Researcher: The target is a ribosomal protein S18 acetylase RimI-like enzyme from Bacillales.

Target sequence: MTIQMMRVSFGDLPRLQELSIQTFNDTFKEQNSSENMNSYLEKAFNLQQLEKEINNNSSEFYFIRFNEEIAGYIKLNINDSQSENMGNDSLEVERIYVQRHFQKYGLGKYMLNEAIKIASEQEPDHFHPLFYA

Starting minibinder: RRFGRLKGRGTAPLLDPDARFIVYDYEIDLRDPDRATVRQRRSDVERRGGRDRVVREETEVYDPPRDELDTLWGRLPPWSDILADYNVDSRDR

Computed backbone of the complex, before any changes:
């Protein structure tokens, strides 16, 4: 059993989009009308929007791999990328998703614990490369 | 320490104008290397005609030693429910 986290880059954009749409839809489709879901997915996870988010220096995406398969992802924000005014000493976990068939292996908890390590161990002005392989 | 705090919000993204749902907010203060302060707020929300109203709110505060933080996650049902964008049963029952 091997768990690895990998920074998402521009070359990963189509894979990030596919994963984001799949995990969001699987998580929330039963709570929302199909019309509202489709409208939200098109607004939030189109390639232009995701490219903007990947190129934002105050946020980063990471994949989590379980036995060499991409199983989910996390989005972390600092400074101006945070969804609320949080000050400069806060790290925000904005998104954390695990594909349905990879659930119950503790991967979401794993990613949260890695974010906690970042929040307690990193320099103030940029992400630490703890996830970079 | 780079940040000192970790924050997040978990909810079911309810896109419909009439709904009932729960919003979890959390903040973990990590500035003390030996302890953490975990604040969890649960808000029960009623949406009617696109307007939200908090109908119930509870706040829990925990102060575990830093090395017991992992154990706390396993005991707090909201961690798998706090991160609404998190769709896995992370409690590993």
């Amino acid at each position: 059993m091997t768990i690895q986290m990998m920074r998402v880059s521009f070359g990963d954009l189509p894979r990030l989009q596919e994963l984001s749409i799949q995990t969001f839809n699987d998580t929330f489709k039963e709570q929302n009308s199909s019309e509202n879901m489709n409208s939200y997915l098109e607004k939030a996870f189109n390639l232009q929007q995701l490219e903007k988010e990947i190129n934002n220096n105050s946020s980063e995406f990471y994949f989590i791999r379980f036995n060499e398969e991409i199983a989910g992802y996390i989005k972390l924000n600092i400074n101006d990328s945070q969804s609320e005014n949080m000050g400069n000493d806060s790290l925000e976990v904005e998104r954390i998703y695990v594909q349905r068939h990879f659930q119950k292996y503790g991967l979401g908890k794993y990613m949260l614990n890695e974010a906690i390590k970042i929040a307690s161990e990193q320099e103030p002005d940029h992400f630490h490369p703890l996830f970079y392989a | 320490r780079r940040f000192g705090r970790l924050k997040g919000r978990g909810t079911a993204p309810l896109l419909d104008p009439d709904a009932r749902f729960i919003v979890y907010d959390y903040e973990i203060d990590l500035r003390d290397p030996d302890r953490a302060t975990v604040r969890q707020r649960r808000s029960d929300v009623e949406r009617r005609g696109g307007r939200d109203r908090v109908v119930r709110e509870e706040t829990e505060v925990y102060d575990p030693p830093r090395d017991e933080l992992d154990t706390l996650w396993g005991r707090l049902p909201p961690w798998s429910d706090i991160l609404a964008d998190y769709n896995v049963d992370s409690r590993d029952r």

Modeller: All structures and mutation effects here are inferred from computed predictions, not measured.

Researcher: What does changing the binder's Phe3 to Tyr do?

Modeller: The predicted effect is neutral, so Phe3 stays. In its loop, Phe3 nestles among target residues including Ile78, Leu91 and Ile118. Tyrosine only grazes the target's Ala119 in a shifted pose, and the contacts don't explain why that is tolerated.

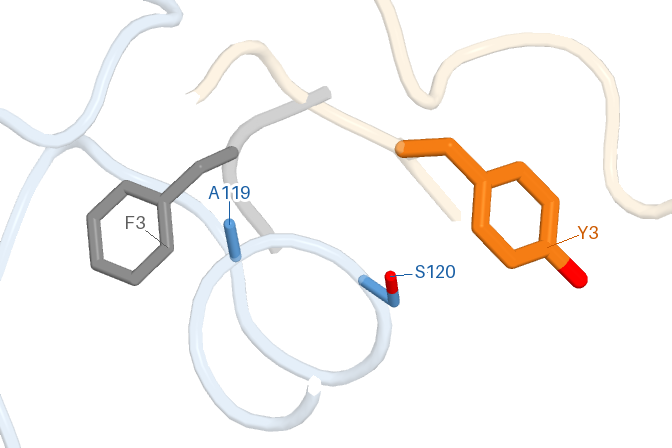
Phe3 to Tyr near target Ala119 and Ser120, with the old binder laid onto the new pose: old side chain gray, new orange, target residues blue. Here and below, any dashes link polar atoms that lie close in one sampled model; the text goes by what most predictions agree on, which may be fewer bonds.

Researcher: What about Arg9 to Lys with Asp16 to Phe?

Modeller: The calculation disfavors the pair. Strand position 9 has little contact either way. Phenylalanine cannot replace loop residue Asp16's hydrogen bond to target Asn36, and as the pose shifts, binder Leu15 loses its backbone bond to target Asn32. These polar losses may be responsible.

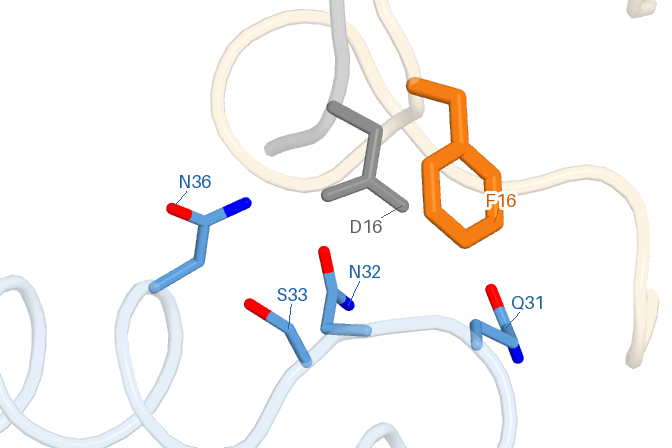
Asp16 to Phe beside target Gln31, Asn32 and Asn36.

Researcher: And Lys7 to Arg with Trp79 to Leu?

Modeller: This is a better predicted binder and becomes the best design so far. Arg7 keeps the strand's backbone bonds to target Leu91 and Val93, while its longer side chain also reaches target Met86 and Ser90. Helix position 79 rests against target Leu112 before and after. Either mutation could account for the gain.

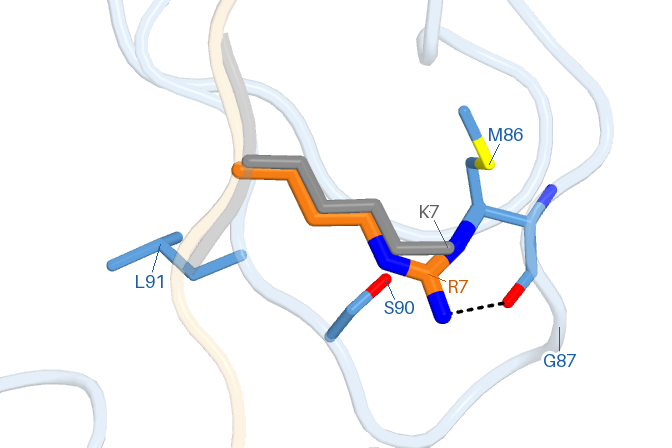
Lys7 to Arg with target Met86, Ser90 and Leu91.

Researcher: On that background, how does Trp73 to Leu fare?

Modeller: It outperforms in silico and is carried forward. The helix tryptophan lies against target Leu112 and Ile116, which leucine only brushes. However, binder Leu83 now meets target Leu112, and binder Ser90 meets target Glu94. Removing bulk may let other parts of the binder settle closer.

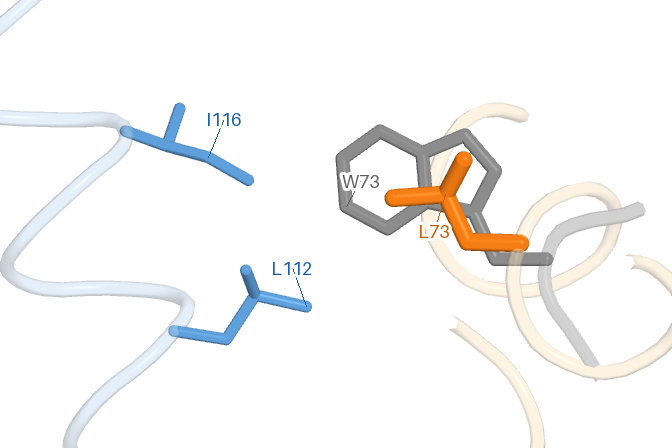
Trp73 to Leu opposite target Leu112 and Ile116.

Researcher: What happens with Arg5 to Tyr and Ala12 to Glu?

Modeller: Predicted binding is about the same, so neither is kept. Tyr5 preserves the strand's contacts with target Ser90 and Leu91 and adds a backbone bond to target Asp89. Loop position 12 skims target Phe28 and Gln31 with either residue.

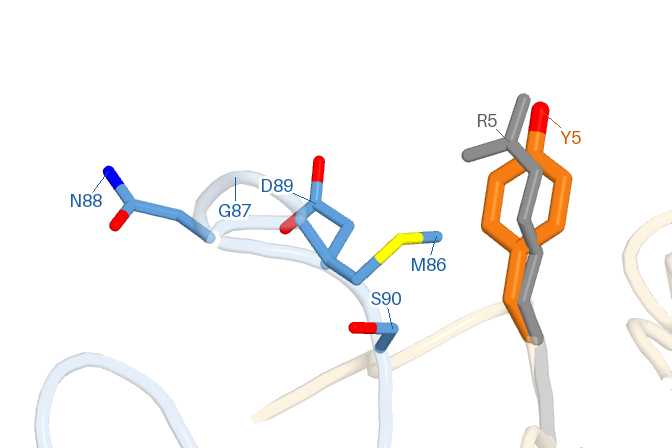
Arg5 to Tyr alongside target Asn88, Asp89 and Ser90.

Researcher: And Arg5 to Glu with Ser80 to Asn?

Modeller: That design is predicted to bind far more weakly. The pose shifts, and position 5 loses its contact with target Ser90 and its backbone bond to target Leu91. Helix position 80 makes no lasting contact in either form. Glutamate may be unwelcome near the target's acidic Asp89 and Glu92, though this step doesn't isolate it.

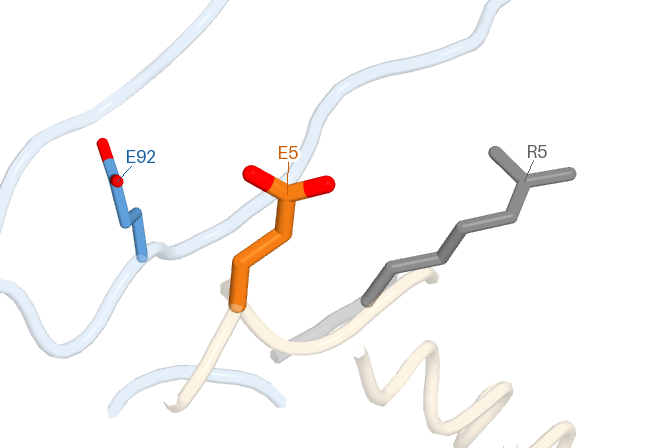
Arg5 to Glu near target Glu92, with the old binder laid onto the new pose.

Researcher: How about Pro13 to Tyr with Asp85 to Thr?

Modeller: The calculation has no real preference, and the best design so far stands. Tyr13 keeps its loop's contacts with target Phe24 and Phe28 and adds target Tyr40. In another loop, Thr85 gives up aspartate's hydrogen bonds to the target backbone from Lys104 to Gly108, bonding to target Gln103 instead. A gain may be offsetting a loss.

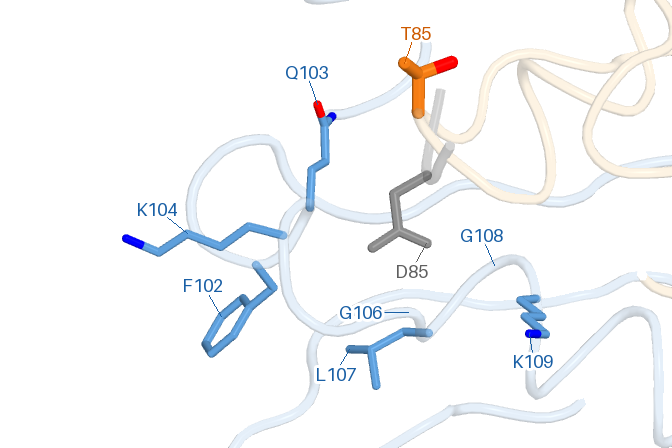
Asp85 to Thr beside target Gln103, Lys104 and Gly106 through Gly108.

Researcher: What does Asp92 to Glu do?

Modeller: Predicted binding is essentially unchanged, so Asp92 stays. Neither side chain holds a contact with the target from this terminal loop.

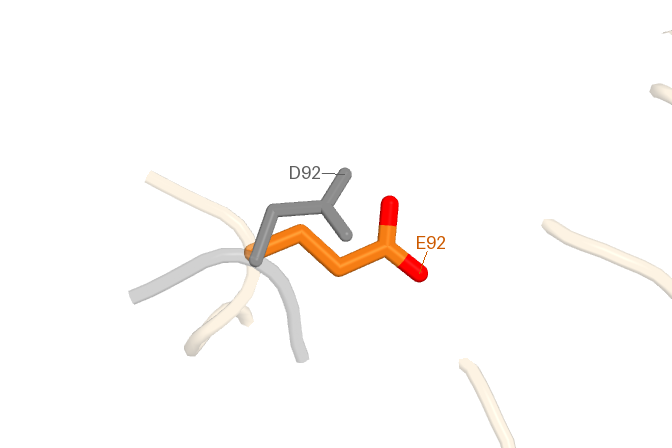
Asp92 to Glu, with no target residue close enough to draw.

Researcher: What about Gly4 to Trp with Asn87 to Ile?

Modeller: The predicted effect is strongly negative. Strand residue Gly4 makes a backbone bond to target Ala119, whereas tryptophan lies against target Val93 and Leu112 in a shifted pose. Isoleucine loses loop residue Asn87's hydrogen bonds to target Thr27 and the Val98 backbone. Added bulk, lost polarity or both could be to blame.

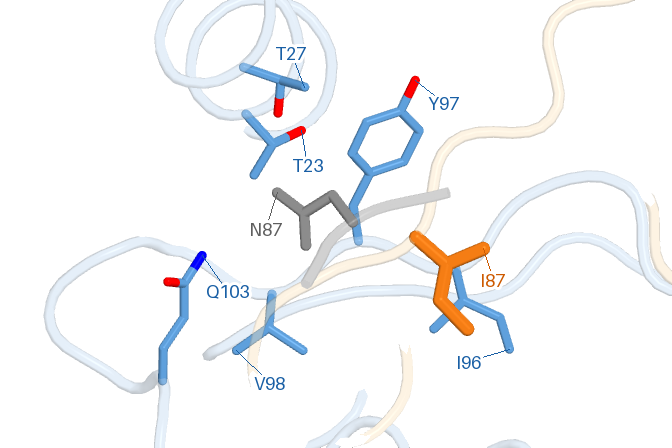
Asn87 to Ile among target Thr27, Ile96, Tyr97 and Val98.

Researcher: And Arg7 to Pro with Gly8 to Ala?

Modeller: The calculation heavily disfavors them. Arg7's salt bridge to target Glu92 and backbone bonds to target Leu91 and Val93 vanish, as does Gly8's light touch on that valine. Proline has no backbone hydrogen to donate, so it plausibly disrupts strand pairing and shifts the pose, although alanine may contribute.

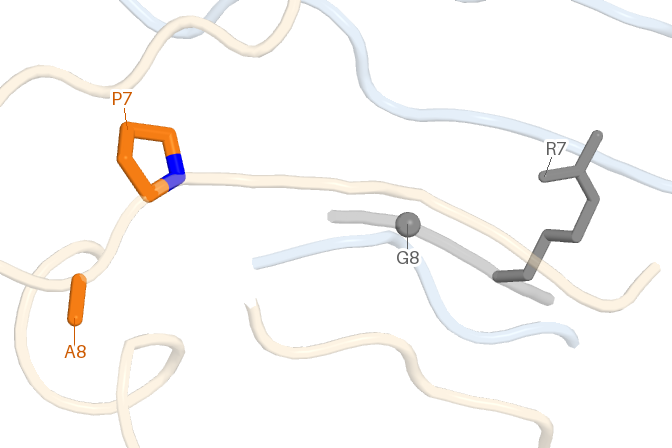
Arg7 to Pro and Gly8 to Ala, with the old binder laid onto the new pose and no target residue close enough to draw.

Researcher: How do Phe3 to Ile and Arg5 to Tyr fare together?

Modeller: The design is predicted to bind more tightly, and both are carried forward. Ile3 still meets target Ile78, trades target Leu91 and Ile118 for Asp89, Ala119 and Phe131, and bonds through its backbone to target Glu121. Tyr5 again adds a backbone bond to target Asp89. Binder Arg1 and Arg2 gain salt bridges, though binder Pro13 loses contacts. Tyr5 brought no gain alongside Glu12, so Ile3 or the combination probably matters.

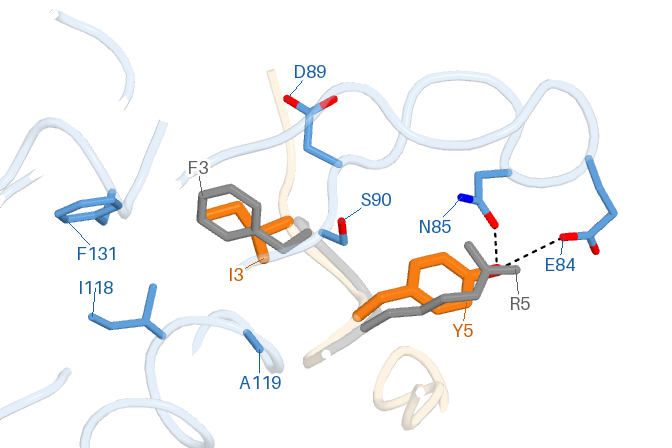
Phe3 to Ile and Arg5 to Tyr with target Asp89, Ser90, Ala119 and Phe131.

Researcher: What about the binder's Asp89 to Ile and Arg91 to Tyr?

Modeller: This is a much poorer predicted binder. In the terminal loop, isoleucine loses aspartate's hydrogen bond to target Tyr97. Tyr91 gains a backbone bond to target Glu94 but gives up arginine's contacts with target Phe45 and Arg95, and the pose shifts. Any relief from separating two arginines appears to be outweighed.

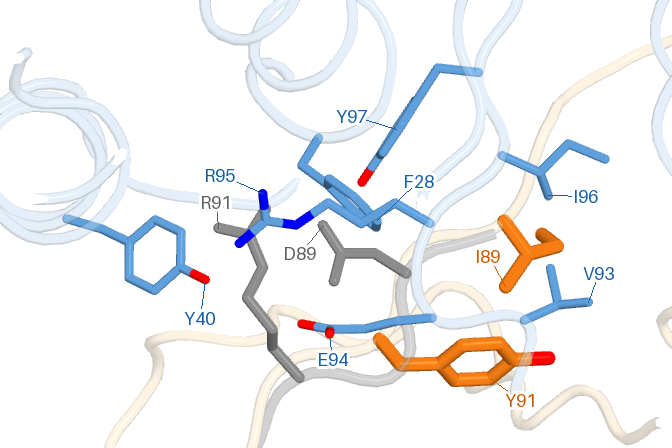
Asp89 to Ile and Arg91 to Tyr near target Glu94, Arg95 and Tyr97.

Researcher: And Ile3 to Phe with Gly4 to Ser?

Modeller: The pair underperforms in silico. Phenylalanine touches more of the target, but the backbone bond to target Glu121 goes. Ser4 adds a side-chain bond to target Asp89 while losing glycine's bond to target Ala119, and binder Arg1 loses its salt bridge. A wider footprint need not mean a better fit.

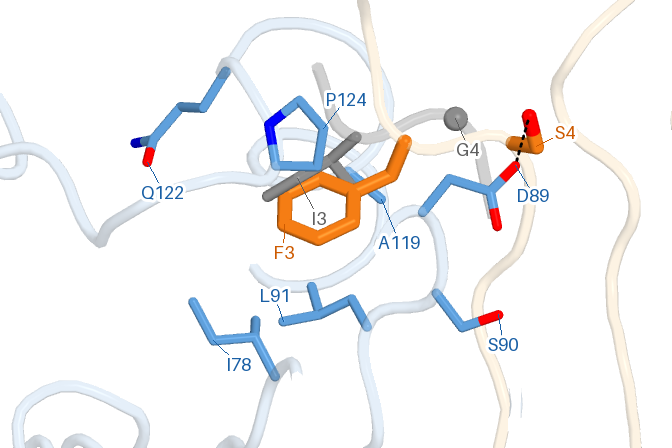
Ile3 to Phe and Gly4 to Ser among target Ile78, Asp89, Leu91 and Ala119.

Researcher: What if Ile3 to Phe comes with Ala84 to Lys?

Modeller: The predicted effect is negative. Helix position 84 has no stable target contact either way. Phe3 regains target Leu91 and Ile118, but binder Arg2 and Gly4 lose their backbone bonds to target Asp89. Together with the previous step, this suggests isoleucine lets the neighboring backbone sit better.

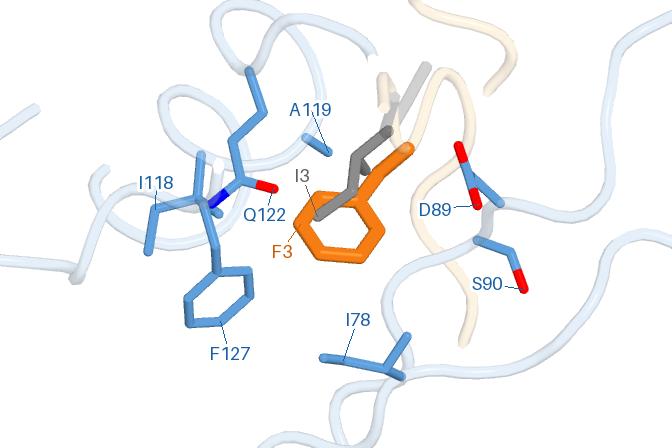
Ile3 to Phe with target Ile78, Asp89, Ile118 and Ala119.

Researcher: How does Asn87 to Phe do alone?

Modeller: It is predicted to bind more weakly. The hydrogen bonds to target Thr27 and Val98 disappear, and the ring only grazes target Ile96 in a shifted pose. This site seems to prefer a small polar group, consistent with the isoleucine variant.

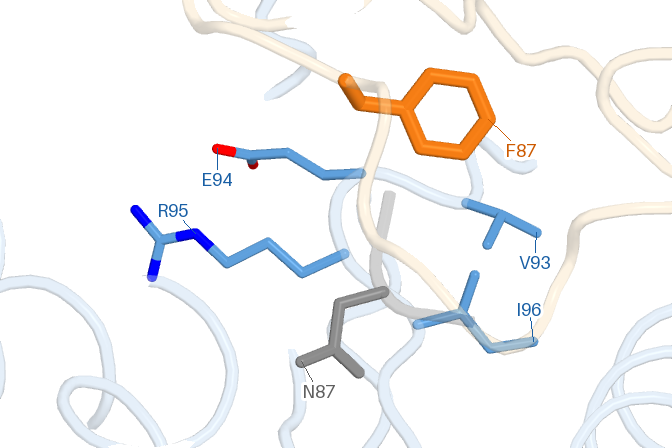
Asn87 to Phe near target Val93 through Ile96, with the old binder laid onto the new pose.

Researcher: What about Arg2 to Gln with Asp85 to Asn?

Modeller: The calculation disfavors this pair, and the pose shifts. Loop position 2 loses its salt bridge to target Glu121 and backbone bond to target Asp89. Asn85 loses the bonds to the target backbone at Gly106 through Gly108, the start of a helix, where negative charge is generally welcome. Either lost charge could matter.

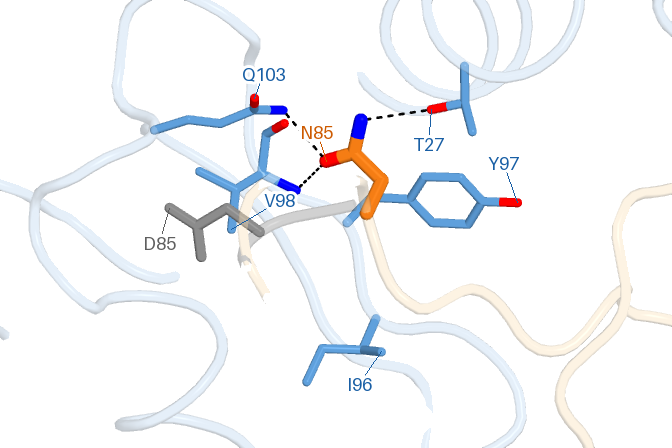
Asp85 to Asn near target Thr27 and Gln103, with the old binder laid onto the new pose.

Researcher: And the binder's Leu6 to Asn with Ser90 to Lys?

Modeller: Predicted binding is far weaker, with a different pose. Strand residue Leu6 sits among the target's nonpolar Leu91, Val93, Ala115 and Ala119, whereas asparagine makes only a backbone bond to that valine. Lys90 loses serine's hydrogen bonds to target Glu94. Two likely anchors change together, so their effects can't be separated.

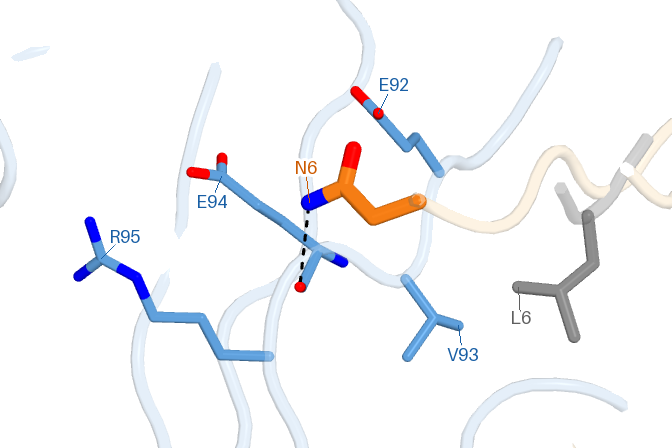
Leu6 to Asn near target Glu92 through Arg95, with the old binder laid onto the new pose.

Researcher: What happens with Leu14 to Ala and Asp85 to Thr?

Modeller: They underperform by a wide margin in silico. Alanine loses loop residue Leu14's contacts with target Phe24 and Phe28, Thr85 loses the bonds at the start of the target helix, and the pose shifts. Thr85 was tolerated alongside Tyr13, which points toward Leu14, though the background differs.

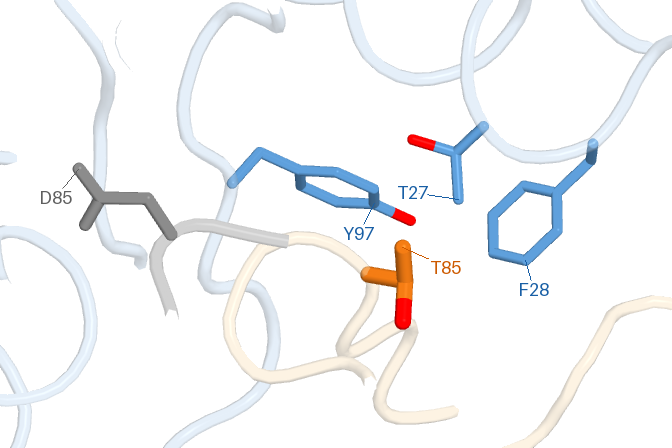
Asp85 to Thr near target Thr27, Phe28 and Tyr97, with the old binder laid onto the new pose.

Researcher: Which design is best overall?

Modeller: The one carrying Phe3 to Ile, Arg5 to Tyr, Lys7 to Arg, Trp73 to Leu and Trp79 to Leu. It is a far better predicted binder than the start, with a confidently modelled interface.

Its sequence: RRIGYLRGRGTAPLLDPDARFIVYDYEIDLRDPDRATVRQRRSDVERRGGRDRVVREETEVYDPPRDELDTLLGRLPPLSDILADYNVDSRDR

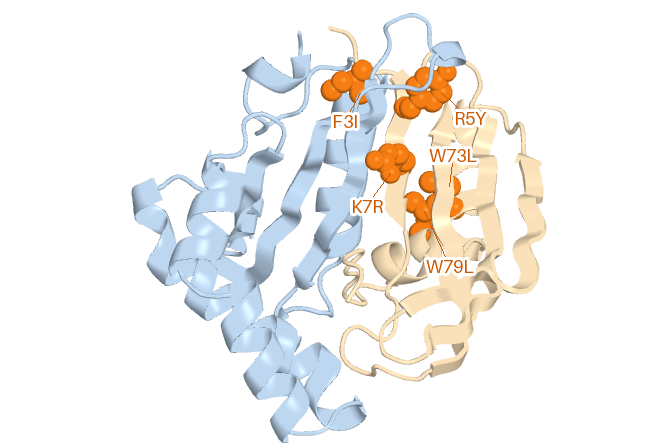
The final complex, with the target pale blue, the binder pale orange and side chains that differ from the start as orange spheres.

Researcher: What does this target want from a binder?

Modeller: The predictions favor a binder strand paired with the backbone of target Asp89, Leu91 and Val93, with nonpolar Ile3 and Leu6, a tiny Gly4, and arginines at positions 1, 2 and 7 facing acidic target residues. They also favor leucines on exposed nonpolar surfaces: binder Leu14 against target Phe24 and Phe28, and binder Leu79 and Leu83 against target Leu112. Toward the binder's other end, they favor small hydrogen-bonding residues, most clearly Asn87, and probably Asp85, Asp89 and Ser90.

The predictions disfavor tryptophan at binder position 73 and nonpolar residues at 87. Less certainly, because the mutations come in pairs, they also argue against proline in the strand, larger residues at 4, negative charge at 5, a polar residue at 6 and a shortened side chain at 14.